Nanobody design against an Oleiphilus transcriptional regulator

A tyrosine on a short strand is the landmark of this site, with a mostly nonpolar loop leading up to it and helices nearby. The target is a transcriptional regulator from an unclassified Oleiphilus, possibly just one domain of it, and the binder is a 117-residue nanobody. All structures and binding outcomes here come from computation, not measurement.

Target sequence: MSIEIPVYMMRRPETCRTLGKGRTAFYNDISKGLMTPGVAITSRTVAWPSDEVFAVMKARIAGKSEAELKELVQNLLERRELGEA

Starting nanobody: QVQLQESGGGLVQPGGSLRLSCAASGSISRYAAMGWYRQAPGKQREPVAISFPNGDTQYAEPVKGRFTISRDNAQNKVYLQMNSLKPEDTAVYYCWLYDYIFETESWGQGTQVTVSS

Computed backbone of the complex, before any changes:
């Protein structure tokens, strides 16, 4: 039997650890389009969906180029918009 | 591959308590969710409680406040403490694991929980 895979929300420290990035490098990646921006989950907190974090991590482990990572991030952002519809 | 083995099921009176255990063996990354699903006769299997890699938990609405999930990551075990049990909790309870790195889903064989006077 198979079920929908649950997505959980990862805060900045966990996301940085998962990606092997310091805080500054992580936000630089976001500004360059190499990572998706955080999602507000309350008025005071932002977090990253786990499927997006793991997708970027796997792409980096596979040695994807910056161009490939930017394309991946664009696709992930498109998925966010489709899920809102 | 991952093997899951449940234990701790049984027969209990309404209002009673049980503690389910599940041991996982095999290749498990540090990014695995573990949890419990249940299936009552004639019903679909449904989520009960899930523990995510970051320690966050989710509970099905009918069990909130009565059931508590916990994990021992060092031993790759997950537990379900079930308090204030009701006849409608009667089901086969399945241990579940999803590994976000390997993208693999694993199920235990199930353990029967029966709540009956």

Numbering is sequential along each chain and follows no antibody scheme. At the start, the binder's CDR2 meets target Y8 and E14, while its CDR3 spans the target's N-terminal loop and the helix bearing F54, M57 and K58. Each trial makes substitutions in the template, the best design so far.

Trial 1 makes Y100->E in CDR3, which our calculations indicate disfavors complex formation. The binder's tyrosine lies against target Y8 and F54 and hydrogen bonds to the backbone of target P6. With glutamate, no reliable complex emerges, plausibly because a short, charged side chain is a poor substitute for a ring among aromatic neighbors.

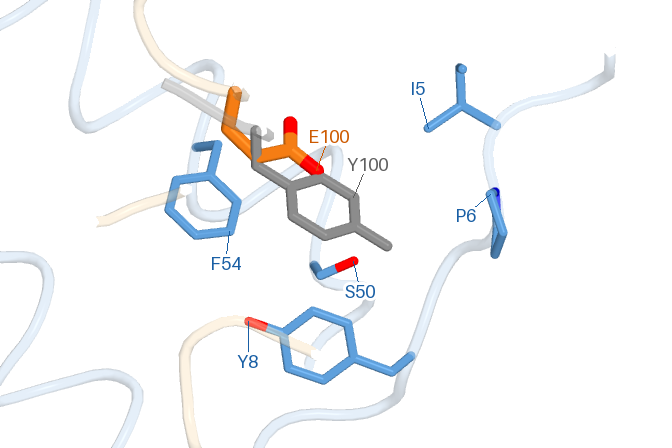
Y100->E near target P6, Y8 and F54, with the old side chain gray, the new one orange and target residues blue. Throughout, dashed lines are the polar contacts of just the one model drawn; a bond that most other predictions lack is treated as absent in the text.

Trial 2 makes I101->F in CDR3, and the variant's predicted binding outperforms the template. Isoleucine touches target F54 and M57, whereas phenylalanine touches M57 and I61, and binder Y100 loses its backbone hydrogen bond to target K58. Both side chains suit this nonpolar helix face, and the contacts do not settle why the ring does better. F101 is carried forward.

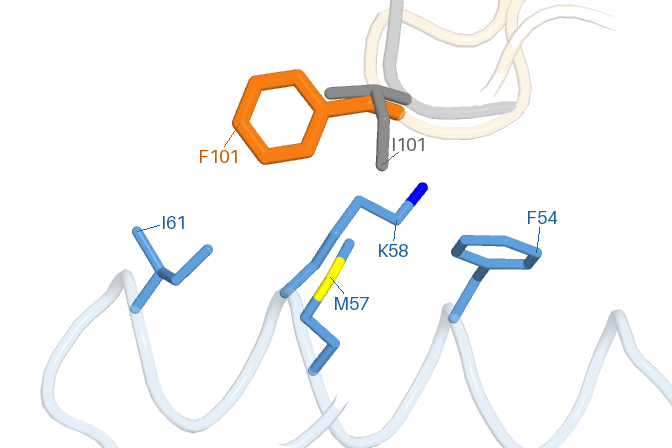
I101->F with target F54, M57, K58 and I61.

Trial 3 makes Y100->L, and the model output is impaired binding. Leucine still reaches target P6, Y8 and F54, but gives up target I5 and the hydrogen bond to P6. Nearby, binder Y98 gains target P6 as binder I50 loses it, and binder F101 picks up target F54 and a backbone hydrogen bond to K58. Nonpolar character alone appears insufficient at position 100.

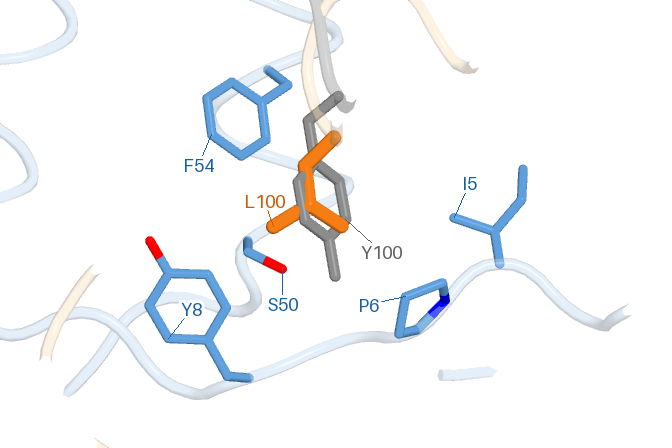
Y100->L with target I5, P6, Y8 and F54.

Trial 4 combines D56->L, Y98->R and Y100->F, and honestly, the prediction looks like a long step backward. In the template, CDR2's D56 grazes target M9 and CDR3's Y98 rests on target I5. The variant cannot be placed with confidence. A charge beside I5 and the loss of the Y100 hydroxyl are both suspects, but they cannot be separated here.

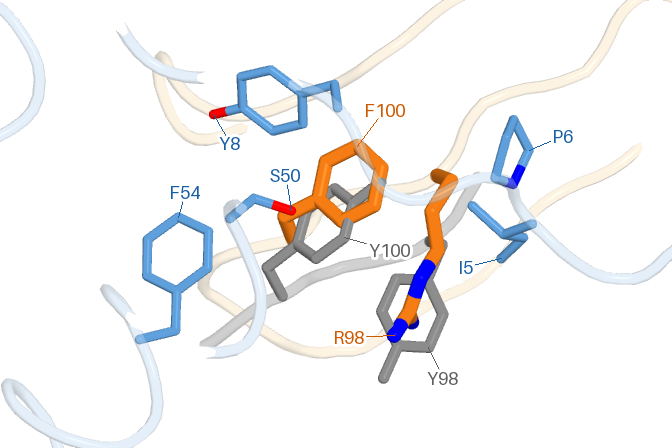
Y100->F and Y98->R with target I5, P6, Y8 and F54.

Trial 5 tries F52->S, P53->I and D56->F, all in CDR2, and on this combination predicted binding suffers badly. Binder F52 covers target P6 and Y8, and binder P53 also leans on Y8. No dependable binding mode remains. Replacing the proline while adding bulk at 56 may reshape the loop, though no substitution is isolated.

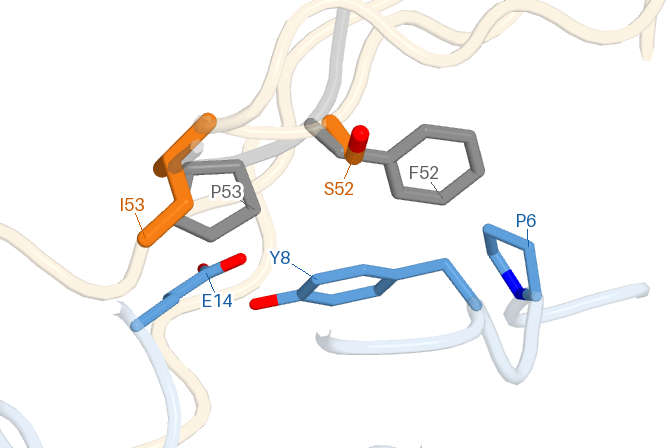
F52->S and P53->I with target P6, Y8 and E14.

In trial 6, where A33->S and F101->I are made, computed affinity slips. Position 33 in CDR1 has no lasting target contact as either residue. The restored isoleucine keeps target M57 but loses I61, and binder Y100 regains its backbone bond to target K58. This agrees with trial 2, although the serine may contribute.

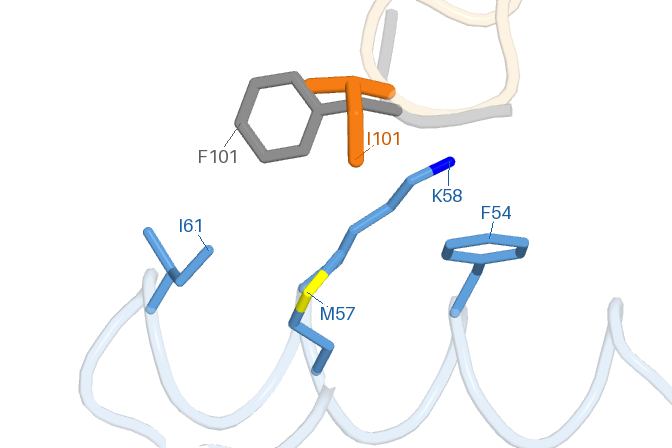
F101->I with target F54, M57, K58 and I61.

Trial 7 pairs Q58->M with Y100->R, which our calculations indicate strongly disfavors complex formation. The binder's Q58, in CDR2, only brushes target V7, while its Y100 sits among target I5, Y8 and F54. The variant's placement is uncertain. Arginine in that nonpolar setting is the likelier cause, but the pair cannot prove it.

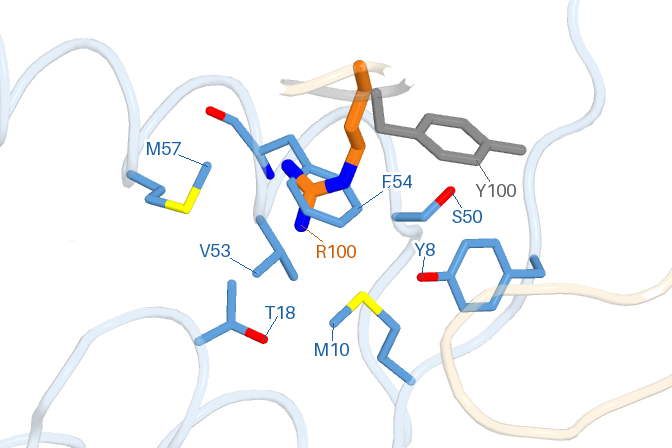
Y100->R laid onto the earlier design's pose, with target Y8, M10, F54 and M57.

Trial 8 makes I50->V, Y98->P and F101->L, and the variant's predicted binding falls far short of the template. The original side chains rest on target P6, on I5, and on M57 and I61, respectively. All become smaller, and no credible complex is found. Proline may also distort CDR3, but the blame cannot be assigned.

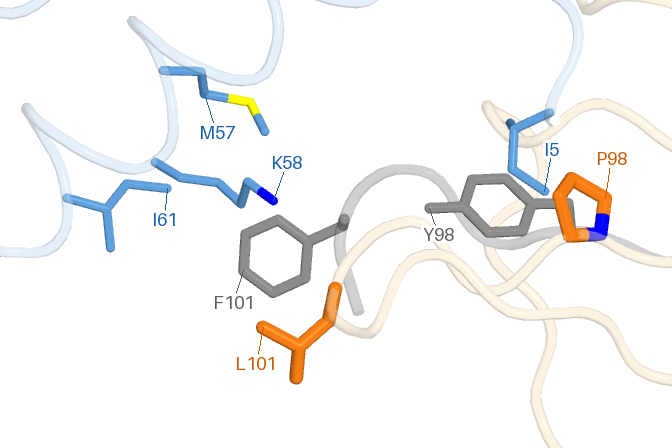
F101->L and Y98->P laid onto the earlier design's pose, with target I5, M57, K58 and I61.

Trial 9 makes F52->Y, P53->A and D56->N, and the model output is severely impaired binding. These modest-looking substitutions alter the CDR2 surface facing target P6, Y8 and M9, and leave no trustworthy arrangement. As in trial 5, the loss of binder P53 could matter, but its neighbors change too.

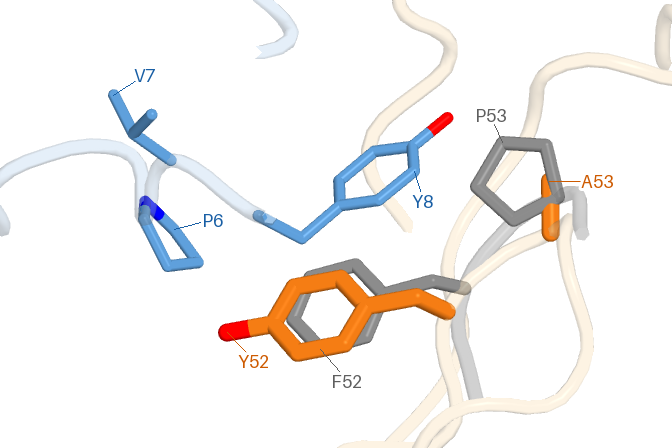
F52->Y and P53->A with target P6, V7 and Y8.

Trial 10 pairs F52->V with F101->D, and this mutant looks like a step backward in the prediction. Valine keeps target Y8 but loses P6. Aspartate leaves target M57 and I61 for a salt bridge and a backbone hydrogen bond with target K58. The new polar contacts may not repay the lost nonpolar cover, though the valine confounds that reading.

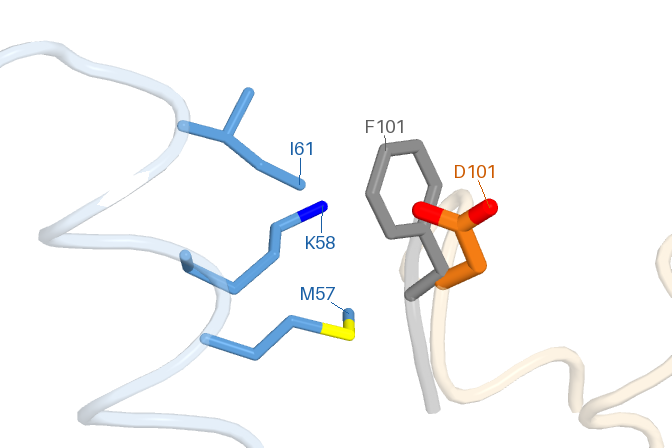
F101->D with target M57, K58 and I61.

Trial 11 pairs F52->P with E105->Q, and here predicted binding improves. Proline keeps target Y8 and gives up P6. At 105 in CDR3, glutamine skims target I3 and I5 as glutamate did, but no longer M1. Binder Q58 gains a hydrogen bond to the backbone of target V7, and binder F101 a backbone bond to target K58. Proline may set CDR2 in a useful shape, or a neutral residue may suit the isoleucines better. Both substitutions enter the template.

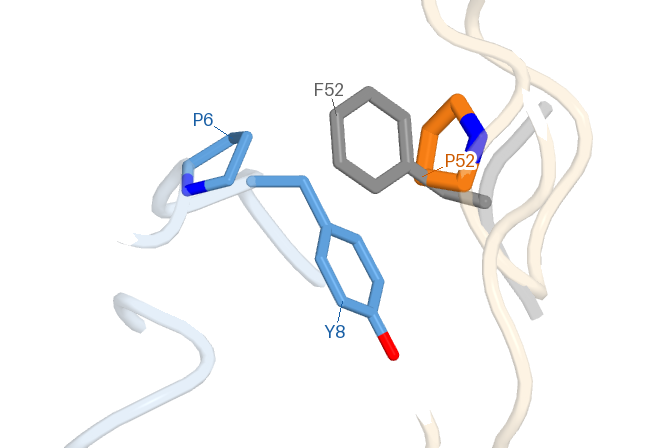
F52->P with target P6 and Y8.

In trial 12, where Y100->R is made alone, expected affinity drops steeply. The tyrosine's contacts with target I5, P6, Y8 and F54 give way to an unresolved complex. Arginine is thus damaging by itself, probably because it brings charge into a site suited to an uncharged ring.

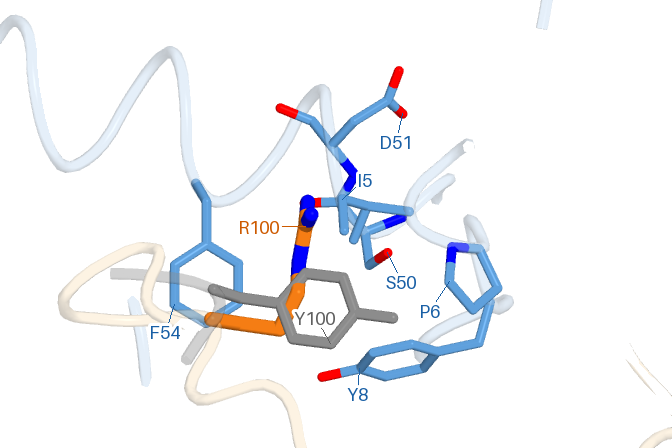
Y100->R with target I5, P6, Y8 and F54.

Trial 13 combines W96->F and Y100->P in CDR3, which our calculations indicate heavily disfavors complex formation. Binder W96 lies across target I3 and P6, and the variant finds no convincing fit. Phenylalanine offers less surface, while proline supplies neither the aromatic ring nor the hydroxyl of Y100. Either could contribute.

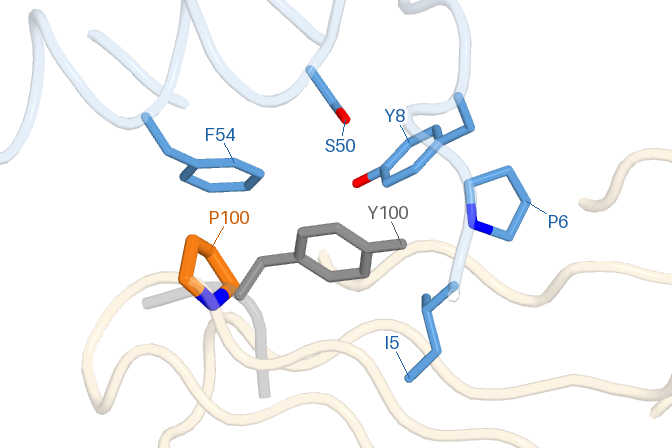
Y100->P with target I5, P6, Y8 and F54.

Trial 14 makes P53->F, Y98->D and Y100->H, and the variant's modelled binding underperforms the template by a wide margin. Contacts with target I5, P6, Y8 and F54 are disturbed together, and no binding mode can be trusted. Aspartate seems ill-suited to I5, and histidine lacks tyrosine's reach, but neither is tested separately.

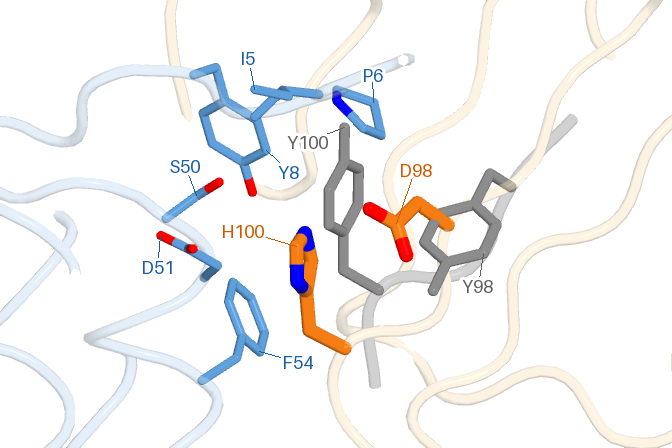
Y100->H and Y98->D with target I5, P6, Y8 and F54.

Trial 15 makes N54->D in CDR2, and the model output is greatly impaired binding. Asparagine touches target Y8 and E14 and hydrogen bonds to both E14 and the backbone of target M9. Aspartate loses those bonds and the Y8 contact, and sets its negative charge near E14. It gains a salt bridge to target R17, which apparently cannot offset the repulsion and the missing amide donor.

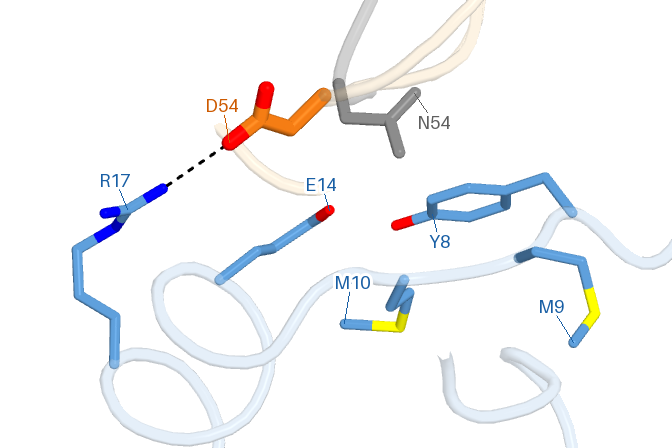
N54->D with target Y8, M9, E14 and R17.

Trial 16 makes Y31->H in CDR1, and honestly, the predicted result looks like a major setback. Both side chains touch target F54, so the contacts do not explain the loss. A smaller, more polar ring may simply cover the phenylalanine less well.

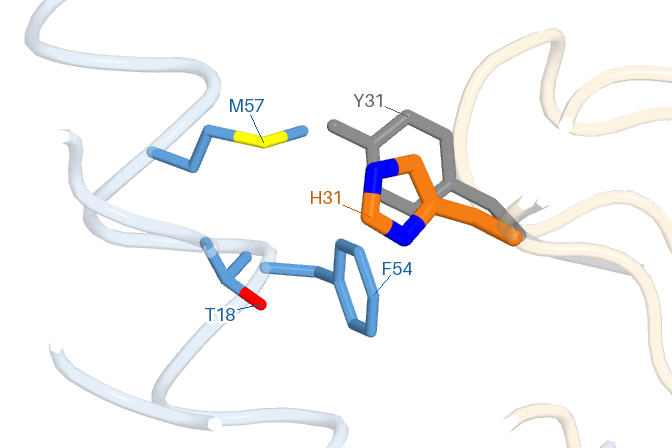
Y31->H with target T18, F54 and M57.

Trial 17 pairs D56->L with Q58->Y, and on this pair computed binding suffers heavily. Neither new side chain holds a steady target contact. The light touch on target M9 and the hydrogen bond to the backbone of target V7 disappear, and binder E103 stops lying against target K58. The exposed backbone here may prefer polar partners to added bulk.

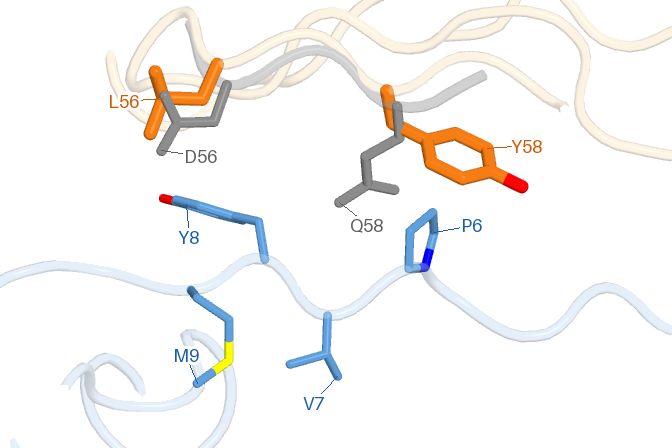
Q58->Y and D56->L with target V7, Y8 and M9.

In trial 18, where F101->L, F102->L and E103->D are made in CDR3, predicted affinity climbs. L101 keeps target M57 but loses I61 and the backbone bond to target K58. Position 102 stays clear of the target. D103 preserves the salt bridge to K58 without the glutamate's packing, and binder Y31 gains target M57. These contacts do not readily explain the gain, and no one substitution earns the credit, but evidently neither a ring at 101 nor contact with I61 is essential. All three are kept.

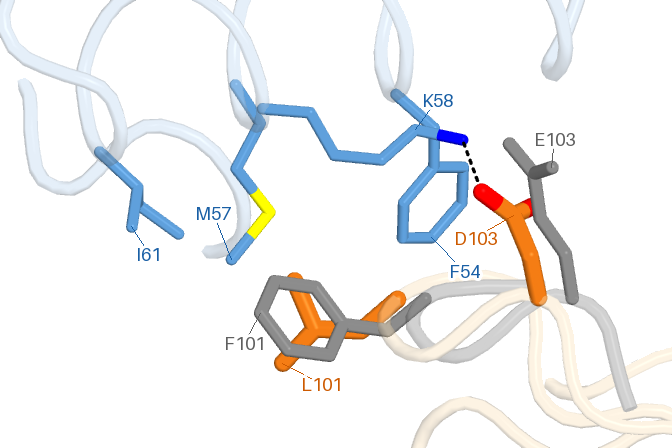
F101->L and E103->D with target F54, M57, K58 and I61.

That variant is the best overall. It differs from the start by F52->P, I101->L, F102->L, E103->D and E105->Q, is predicted to bind far better, and has a confidently modelled interface.

Final nanobody: QVQLQESGGGLVQPGGSLRLSCAASGSISRYAAMGWYRQAPGKQREPVAISPPNGDTQYAEPVKGRFTISRDNAQNKVYLQMNSLKPEDTAVYYCWLYDYLLDTQSWGQGTQVTVSS

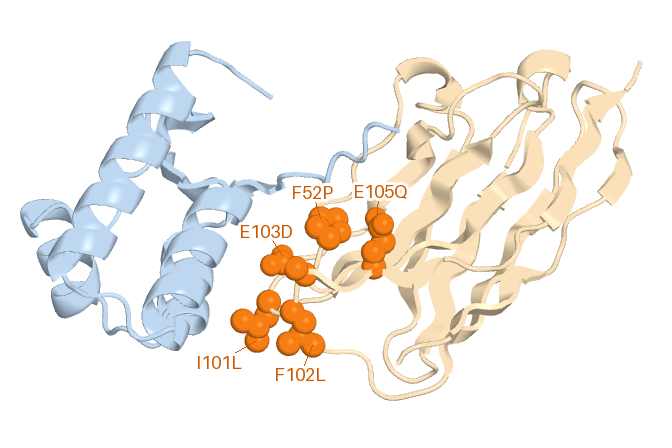
The final complex, with the target pale blue, the binder pale orange and side chains that differ from the start as orange spheres.

The predictions favor a binder that covers the target's nonpolar surface while supplying hydrogen bonds to its exposed backbone. Tyrosine at binder position 100 does both, lying among target I5, Y8 and F54 and bonding to P6, and every variant that replaces it fares worse. Single substitutions also favor tyrosine at 31, against target F54, and neutral asparagine at 54, beside target M9 and E14. Position 101 appears to want a nonpolar side chain on target M57, with leucine serving in the final loop.

The support is less direct for the rest, which change only in combination: binder P52 and P53 against target Y8, I50 and W96 on target P6, Y98 on target I5, Q58 bonding to target V7, neutral Q105 beside target I3, and an acid at 103 paired with target K58. The predictions argue against charge at 100, an acid facing target E14, and bulky replacements at 56 and 58 together. They also warn against trading established contacts for a salt bridge, since both variants that gain a new one come out behind.